# A helical minibinder on the copper chaperone CopZ

The surface covered by the binder had two adjoining parts: the face of a β-sheet, where small hydrophobic side chains lay among polar and charged ones, and a short helix beside it. It belonged to CopZ, a copper chaperone from Micrococcales. The binder was an 86-residue protein with three helices.

Target sequence: MTTVTTLNVTGMTCGHCASAVTSELKALDDVQDVSVELHAGGTSRVAVVSKLPLTEAPLRDAVDEAGYAVESVEVLENAVAAESSAQAPARQATHTLPIVEK

Starting binder sequence: SPSLPFQIIIVLLILKAIYKAIDPKNPEKRKKLSPEEKEDVEKLLDRADDLRDRAKKAGVSPKIQRRAEKMKKYQEKIKKALKEQQ

Modelled complex:
């Protein structure tokens, strides 16, 4: 199926940084795709796509080789099912009919 | 909760992965989706429509706009490939 691993990465400051991280991660076996949401001066988010769950250590090593640090790792196994069940429309429950109470 | 730009990134990457699985360069590796998997993919296509609409209304940056357009491209490719599996 599809696994999406999100790396929260500190120390990235520009697009060159994002390209370096992307290159190191794409060089790993089993990595299918990488995309970066850059937050210069803060924590950037790096999404890594693979068929199977990845071992955390190689991911941390790749980011370290690029010159940055992984703050945390979040893994979403079976990402298709997980994202398909996320509530896109807000049709649950009463939408905007709260009674004003006293 | 993830930002709208990051939600677009995640869904785009998943759609790309789905397309590569159901229409690979090597047809012997083509994955035929189960009815449950097909249902999940169709729900994800609906979510992608929602994200693109939200991006349009929010007036996102040109970079995010390009990702939303690429998302639409993959949605169309997936729909075509699924129809051909029938």
């Amino acid at each position: 199926m599809t696994t999406v691993t999100t790396l929260n990465v500190t120390g990235m400051t520009c697009g060159h940084c994002a390209s370096a991280v992307t290159s190191e991660l794409k060089a790993l076996d089993d990595v299918q795709d990488v995309s970066v949401e850059l937050h210069a001066g803060g924590t950037s988010r790096v999404a890594v796509v693979s068929k199977l769950p990845l071992t955390e250590a190689p991911l941390r090593d790749a980011v370290d080789e690029a010159g940055y640090a992984v703050e945390s790792v979040e893994v979403l196994e079976n990402a298709v099912a997980a994202e398909s069940s996320a509530q896109a429309p807000a049709r649950q429950a009463t939408h905007t009919l709260p009674i004003v109470e006293k | 909760s993830p930002s709208l730009p990051f939600q677009i990134i995640i869904v785009l990457l998943i759609l790309k992965a789905i397309y590569k699985a159901i229409d690979p360069k090597n047809p012997e590796k083509r994955k035929k989706l189960s009815p449950e998997e097909k249902e999940d993919v169709e729900k994800l296509l609906d979510r992608a429509d929602d994200l693109r609409d939200r991006a349009k209304k929010a007036g996102v940056s040109p970079k995010i706009q390009r990702r939303a357009e690429k998302m639409k491209k993959y949605q169309e490719k997936i729909k075509k490939a699924l129809k051909e599996q029938q």

In the starting design, binder helix 1 laid F6, I9, L13 and K16 along the sheet and turned I10, I14 and I18 toward the target helix. Helix 2 met that same target helix, while R67 of helix 3 hydrogen-bonded to the backbone of target V36.

Every structure and change in binding described here came from computation, and none from measurement. Each trial mutated the best design so far, called the template, and was compared with it.

## Helix 1 across the sheet and the target helix

In trial 1, L13→A was predicted to be deleterious. The leucine, midway along helix 1, had rested on target D33, S35, A47 and V49, whereas alanine only grazed D33 and V49. A methyl group was probably too short to cover this patch of sheet.

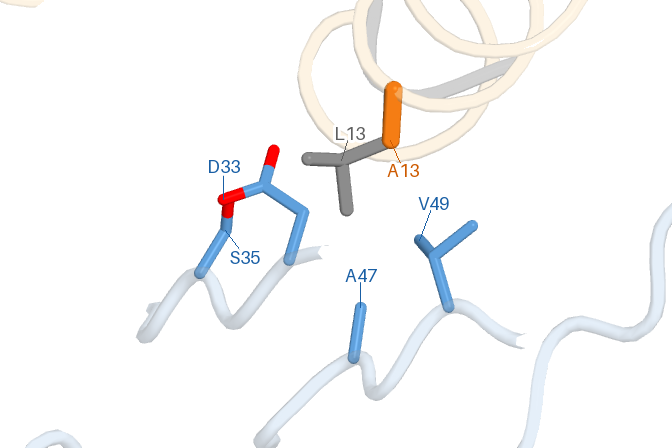
Binder L13→A beside target D33, S35, A47 and V49, with the old side chain gray, the new one orange and target residues blue. Each close-up shows one of several predicted models, with close polar atoms joined by dashes; the text goes by what most predictions agree on, which may be fewer bonds.

Trial 2 combined P5→K with I14→Y, and the predicted effect was strongly negative. Binder P5, at the start of helix 1, had merely brushed target E37, but I14 had been seated between V4 of the sheet and A79, V80 and E83 of the target helix. The variant could not be placed reliably. Tyrosine may have been too large for that junction, although its effect was not isolated.

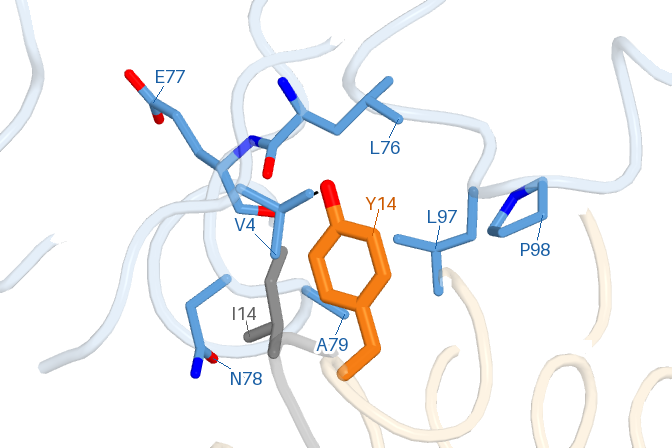
Binder I14→Y, with target residues including V4, L76, E77, N78 and A79.

The predicted effect of V11→T with E39→K, in trial 3, was negative. Binder position 11 stayed at the fringe of target E83, and position 39, on helix 2, made no lasting contact with either charge. The contacts did not explain the loss.

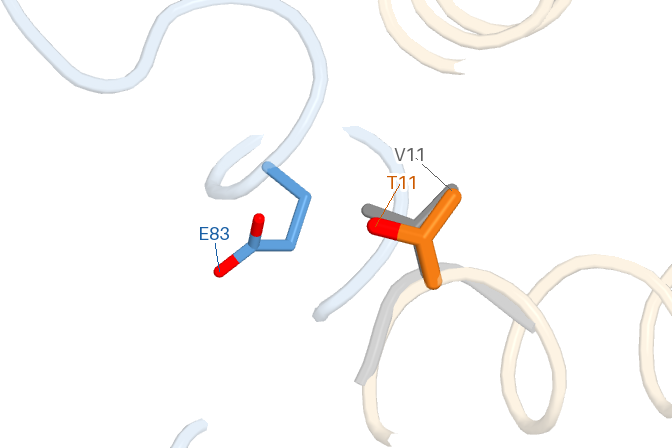
Binder V11→T near target E83.

Trial 4, A17→G, was predicted to be strongly deleterious. Alanine had lightly touched target T2, Q32 and V49, and glycine kept no consistent contact. So small a loss of surface suggests an additional cause: glycine frees the backbone and may have destabilized helix 1, which carried much of the interface.

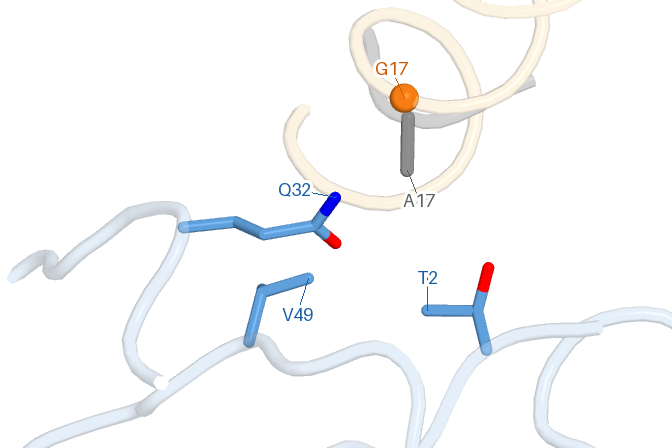
Binder A17→G near target T2, Q32 and V49.

Trial 5 paired F6→T with R47→E and had a large negative predicted effect. The ring of binder F6 had covered target T6, E37, R45 and A47, and R47 on helix 2 had formed a salt bridge with target E83. No dependable model of the new complex emerged. Removing the ring and setting one acid against another were both plausible causes.

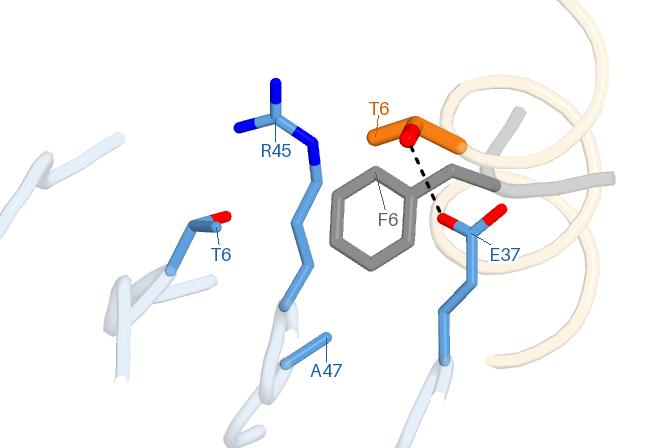
Binder F6→T with target T6, E37, R45 and A47.

In trial 6, I14→R alone was predicted to be highly deleterious. Where isoleucine had fitted against target V4, A79, V80 and E83, arginine left the binder without a well-defined position. Despite the nearby E83, this site was mostly nonpolar, and burying a long, charged side chain there was probably costly.

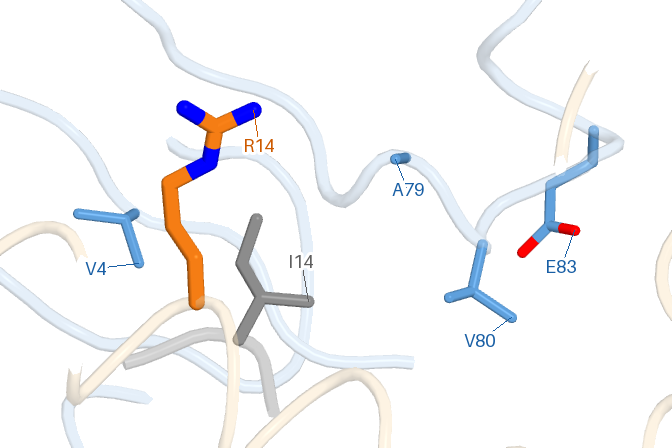
Binder I14→R with target V4, A79, V80 and E83.

For I14→T with L44→V, in trial 7, the predicted effect was strongly negative. Threonine kept target A79 and V80 but lost V4 and E83. On helix 2, valine met target V80 and S84 as well as the leucine's partner, E83. Elsewhere, binder V11 and A17 settled against target E83 and T2 respectively, binder D40 moved from target A81 to S84, and binder L13 lost target A47. The added contacts apparently could not offset a smaller, more polar residue at 14, though L44→V may have shared the blame.

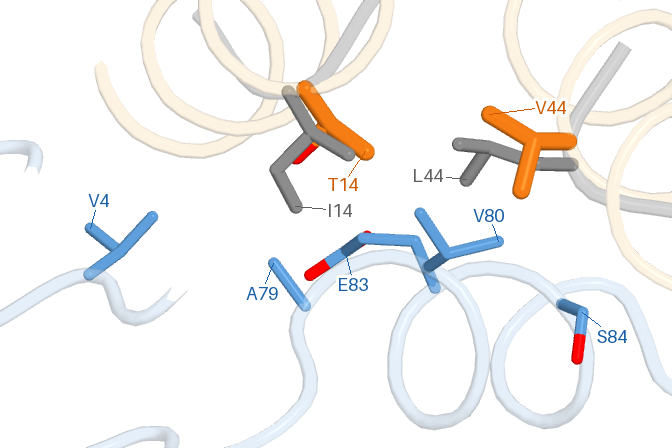
Binder I14→T and L44→V with target V4, A79, V80, E83 and S84.

Trial 8 changed two neighbors, L13→I and I14→H, and was predicted to be severely deleterious. The original pair had spanned the sheet and the target helix, and without them the binding arrangement became uncertain. Histidine's polar ring seemed the likelier cause, given the earlier results at 14, but this trial did not separate the two.

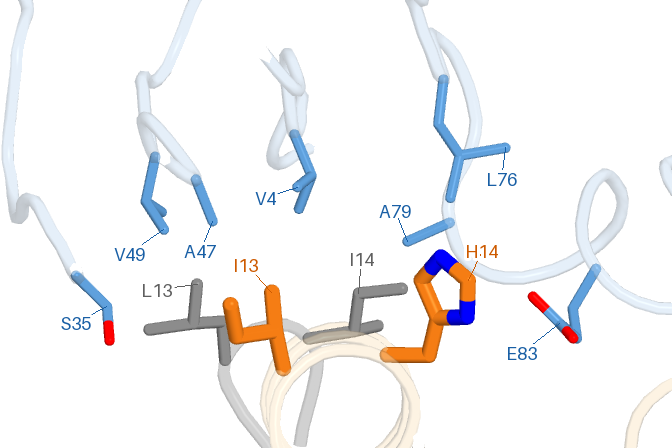
Binder I14→H and L13→I, with target residues including V4, A47, V49, A79 and E83.

## The two ends of the helix 1 contact

K16→H, in trial 9, had a negative predicted effect. Lysine had formed a salt bridge with target D33, which histidine scarcely reached, and binder L13 also slipped off target A47. Being shorter and mostly uncharged at neutral pH, histidine was presumably a poor partner for the carboxylate.

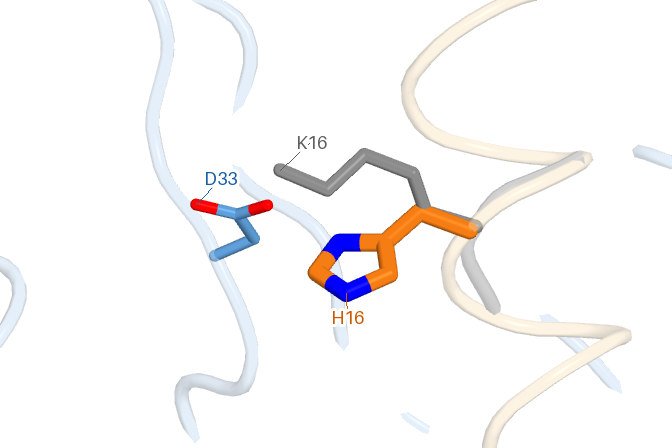
Binder K16→H beside target D33.

Trial 10 introduced F6→V and I18→L, a pair predicted to be deleterious. Valine retained target E37 and R45 but not T6 or A47, and leucine gave up the isoleucine's contact with target V80. Target E37 lost its hydrogen bond to binder S3 while gaining contact with binder P5 and a salt bridge with binder R67. Binder L44 also reached V80. The packing lost at both ends probably outweighed these gains.

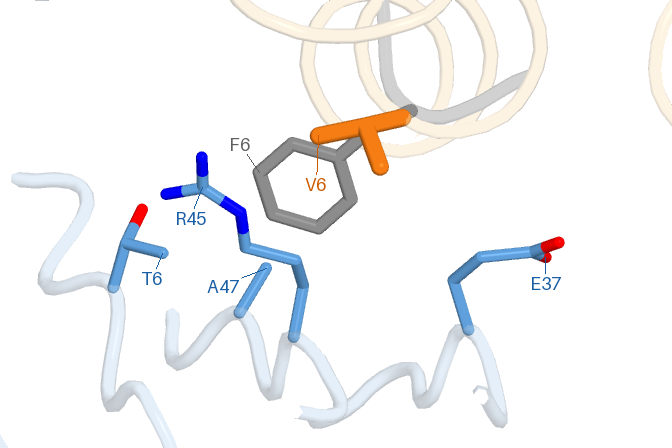
Binder F6→V with target T6, E37, R45 and A47.

In trial 11, the predicted effect of A17→F was negative. The ring lay against target T2, Q32 and K51, where alanine had only skimmed T2, Q32 and V49. More contact did not help, perhaps because these polar partners offered little to a hydrophobic ring. Alanine also favors a helix more than either phenylalanine or glycine does.

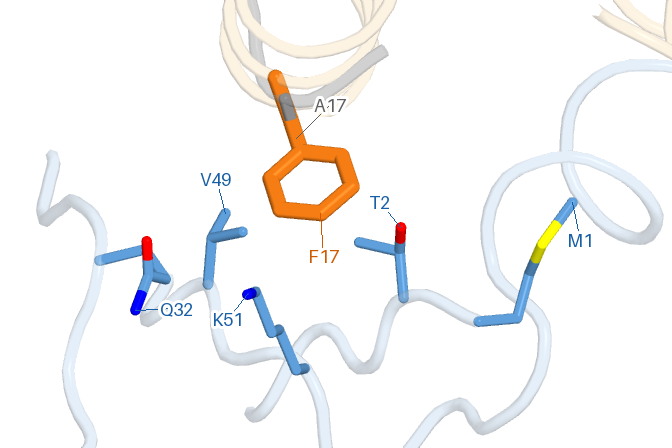
Binder A17→F with target M1, T2, Q32, V49 and K51.

Trial 12, I14→G, was predicted to be strongly deleterious. No side chain remained to fill the space among target V4, A79, V80 and E83, and the complex could not be modelled with confidence. Together with the larger and more polar replacements, this suggested that the junction needed both the size and the hydrophobicity of isoleucine.

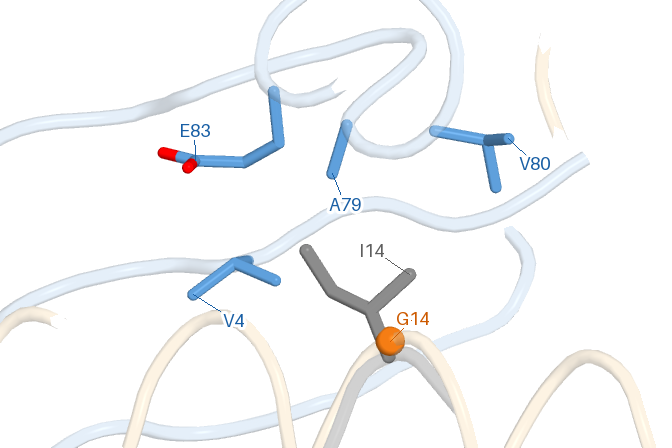
Binder I14→G laid onto the earlier design's pose, with target V4, A79, V80 and E83.

## The first turns of helix 1

Trial 13 joined I10→V to E84→K, and the predicted effect was positive. Valine leaned on target E83 as isoleucine had, and binder position 84, on helix 3, had no stable partner before or after. The contacts left the gain unexplained. A better fit at 10 or a more positive charge near an acidic target might have contributed. Both mutations entered the template.

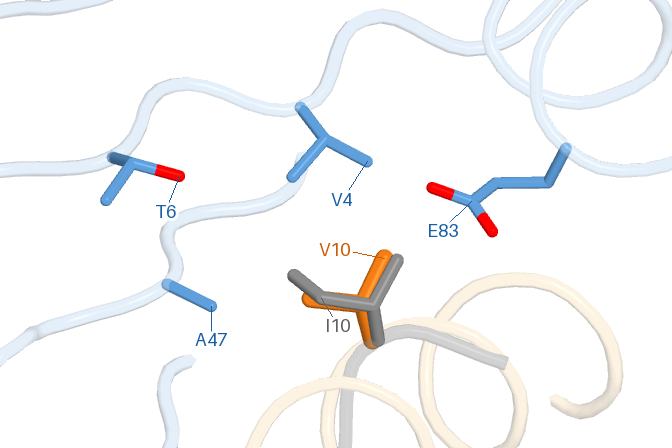
Binder I10→V with target V4, T6, A47 and E83.

F6→Y with L13→I, in trial 14, was predicted to be neutral. Tyrosine preserved the ring's contacts with target T6, E37, R45 and A47 and added a hydrogen bond to T6. Isoleucine kept target D33 and V49 but exchanged S35 and A47 for V34. Either both conservative changes were tolerated or their effects cancelled, and neither was kept.

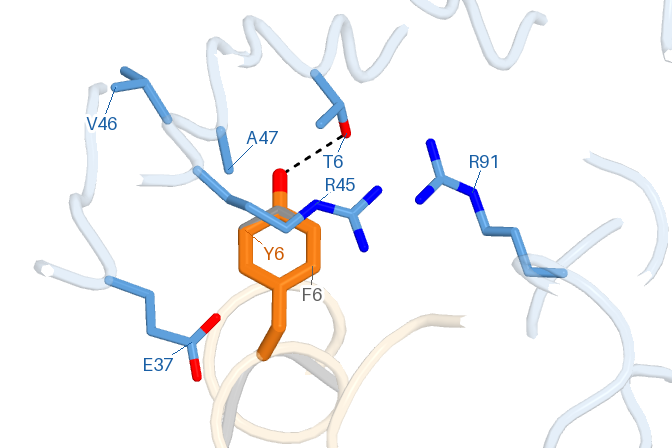
Binder F6→Y, with target residues including T6, E37, R45 and A47.

## Helices 2 and 3 and the flank of the interface

In trial 15, V41→Y with I78→V was predicted to be beneficial. On helix 2, V41 had hardly reached target V80, whereas tyrosine packed against it. Position 78, on helix 3, made no steady contact in either form. Binder R47 gained packing with target E83 and A86, while binder I18, D40 and L44 lost contact with target V80, A81 and S84 respectively. Covering nonpolar V80 with a ring was the likeliest source of the gain, though it was not tested alone. Both mutations were carried forward.

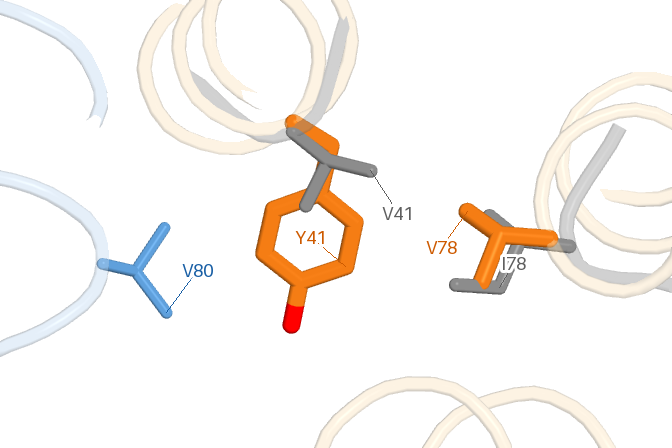
Binder V41→Y and I78→V with target V80.

Trial 16 tested L45→I and Q85→M, with a neutral predicted effect. These positions, on binder helices 2 and 3, did not consistently engage the target before or after mutation. The template stayed as it was.

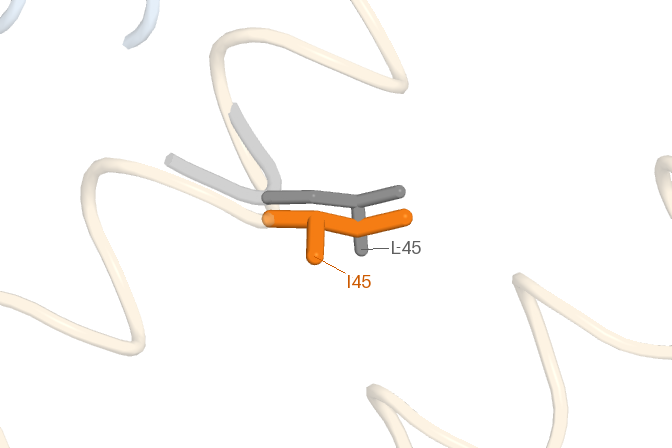
Binder L45→I, with no target residue close enough to be drawn.

The predicted effect of I64→T, in trial 17, was positive. Neither side chain at this helix 3 position held a contact with the target, so the interface offered no explanation. An indirect influence on the binder's own fold was possible. T64 became part of the template.

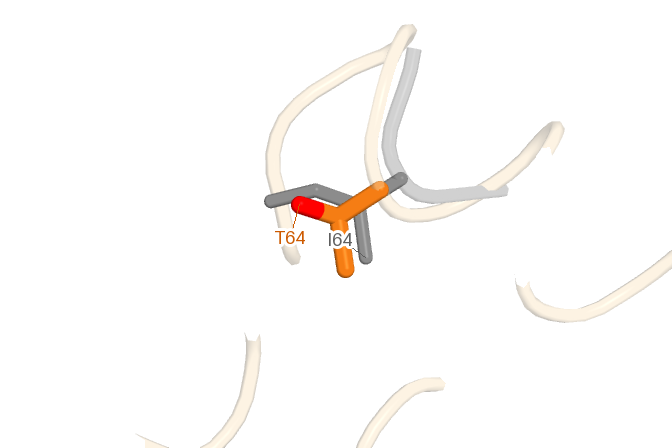
Binder I64→T, with no target residue near enough to show.

In trial 18, K43→R was predicted to be neutral. From helix 2, arginine rested on target S84 just as lysine had, and one long cationic side chain apparently served as well as the other. The template retained lysine.

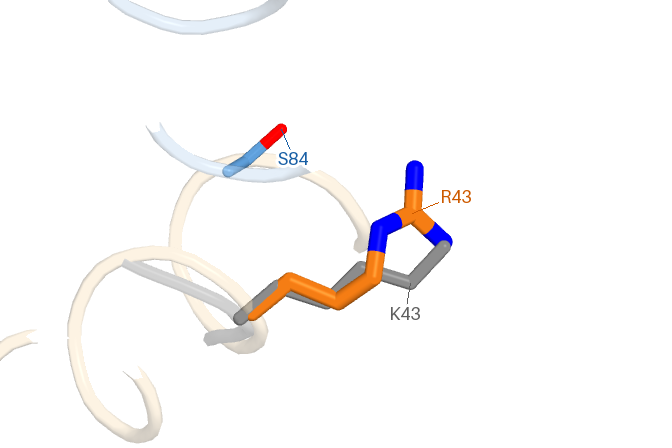
Binder K43→R beside target S84.

## The interface as a whole

The best design was the template left by trial 17, carrying I10→V, V41→Y, I64→T, I78→V and E84→K. Relative to the start, their combined predicted effect was strongly positive, and the interface was modelled with confidence.

Final binder sequence: SPSLPFQIIVVLLILKAIYKAIDPKNPEKRKKLSPEEKEDYEKLLDRADDLRDRAKKAGVSPKTQRRAEKMKKYQEKVKKALKKQQ

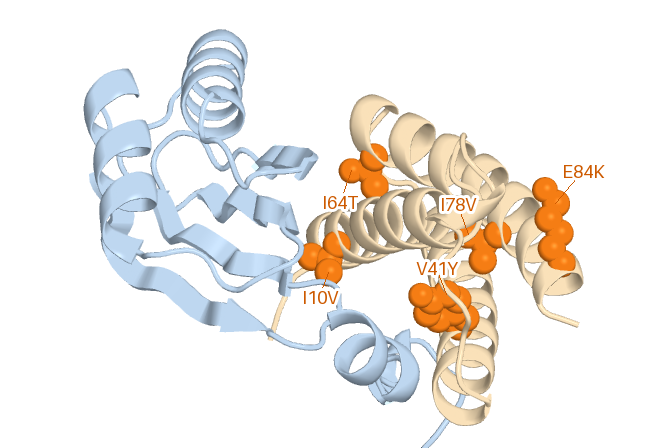
The final complex, with the target pale blue, the binder pale orange and side chains that differ from the start as orange spheres.

The predictions favored a hydrophobic ridge on binder helix 1: an aromatic ring at 6 over target T6, E37, R45 and A47, a leucine-sized side chain at 13 on the sheet, and above all isoleucine at 14, between target V4 and the target helix. Alanine was preferred at 17. Valine at 10 and tyrosine at 41, the latter covering target V80, each belonged to a favorable pair of mutations, while threonine at 64 helped without a steady target contact.

Around this core, the favored design paired binder K16 with target D33 and binder R47 with target E83, accepted lysine or arginine at 43, and kept hydrogen bonds from binder S3 and R67 to the sheet. The predictions argued against shrinking the side chains at 6, 13 or 14, placing polar or bulky residues at 14, putting glycine or a large ring at 17, and removing the positive charges that faced the target's acids.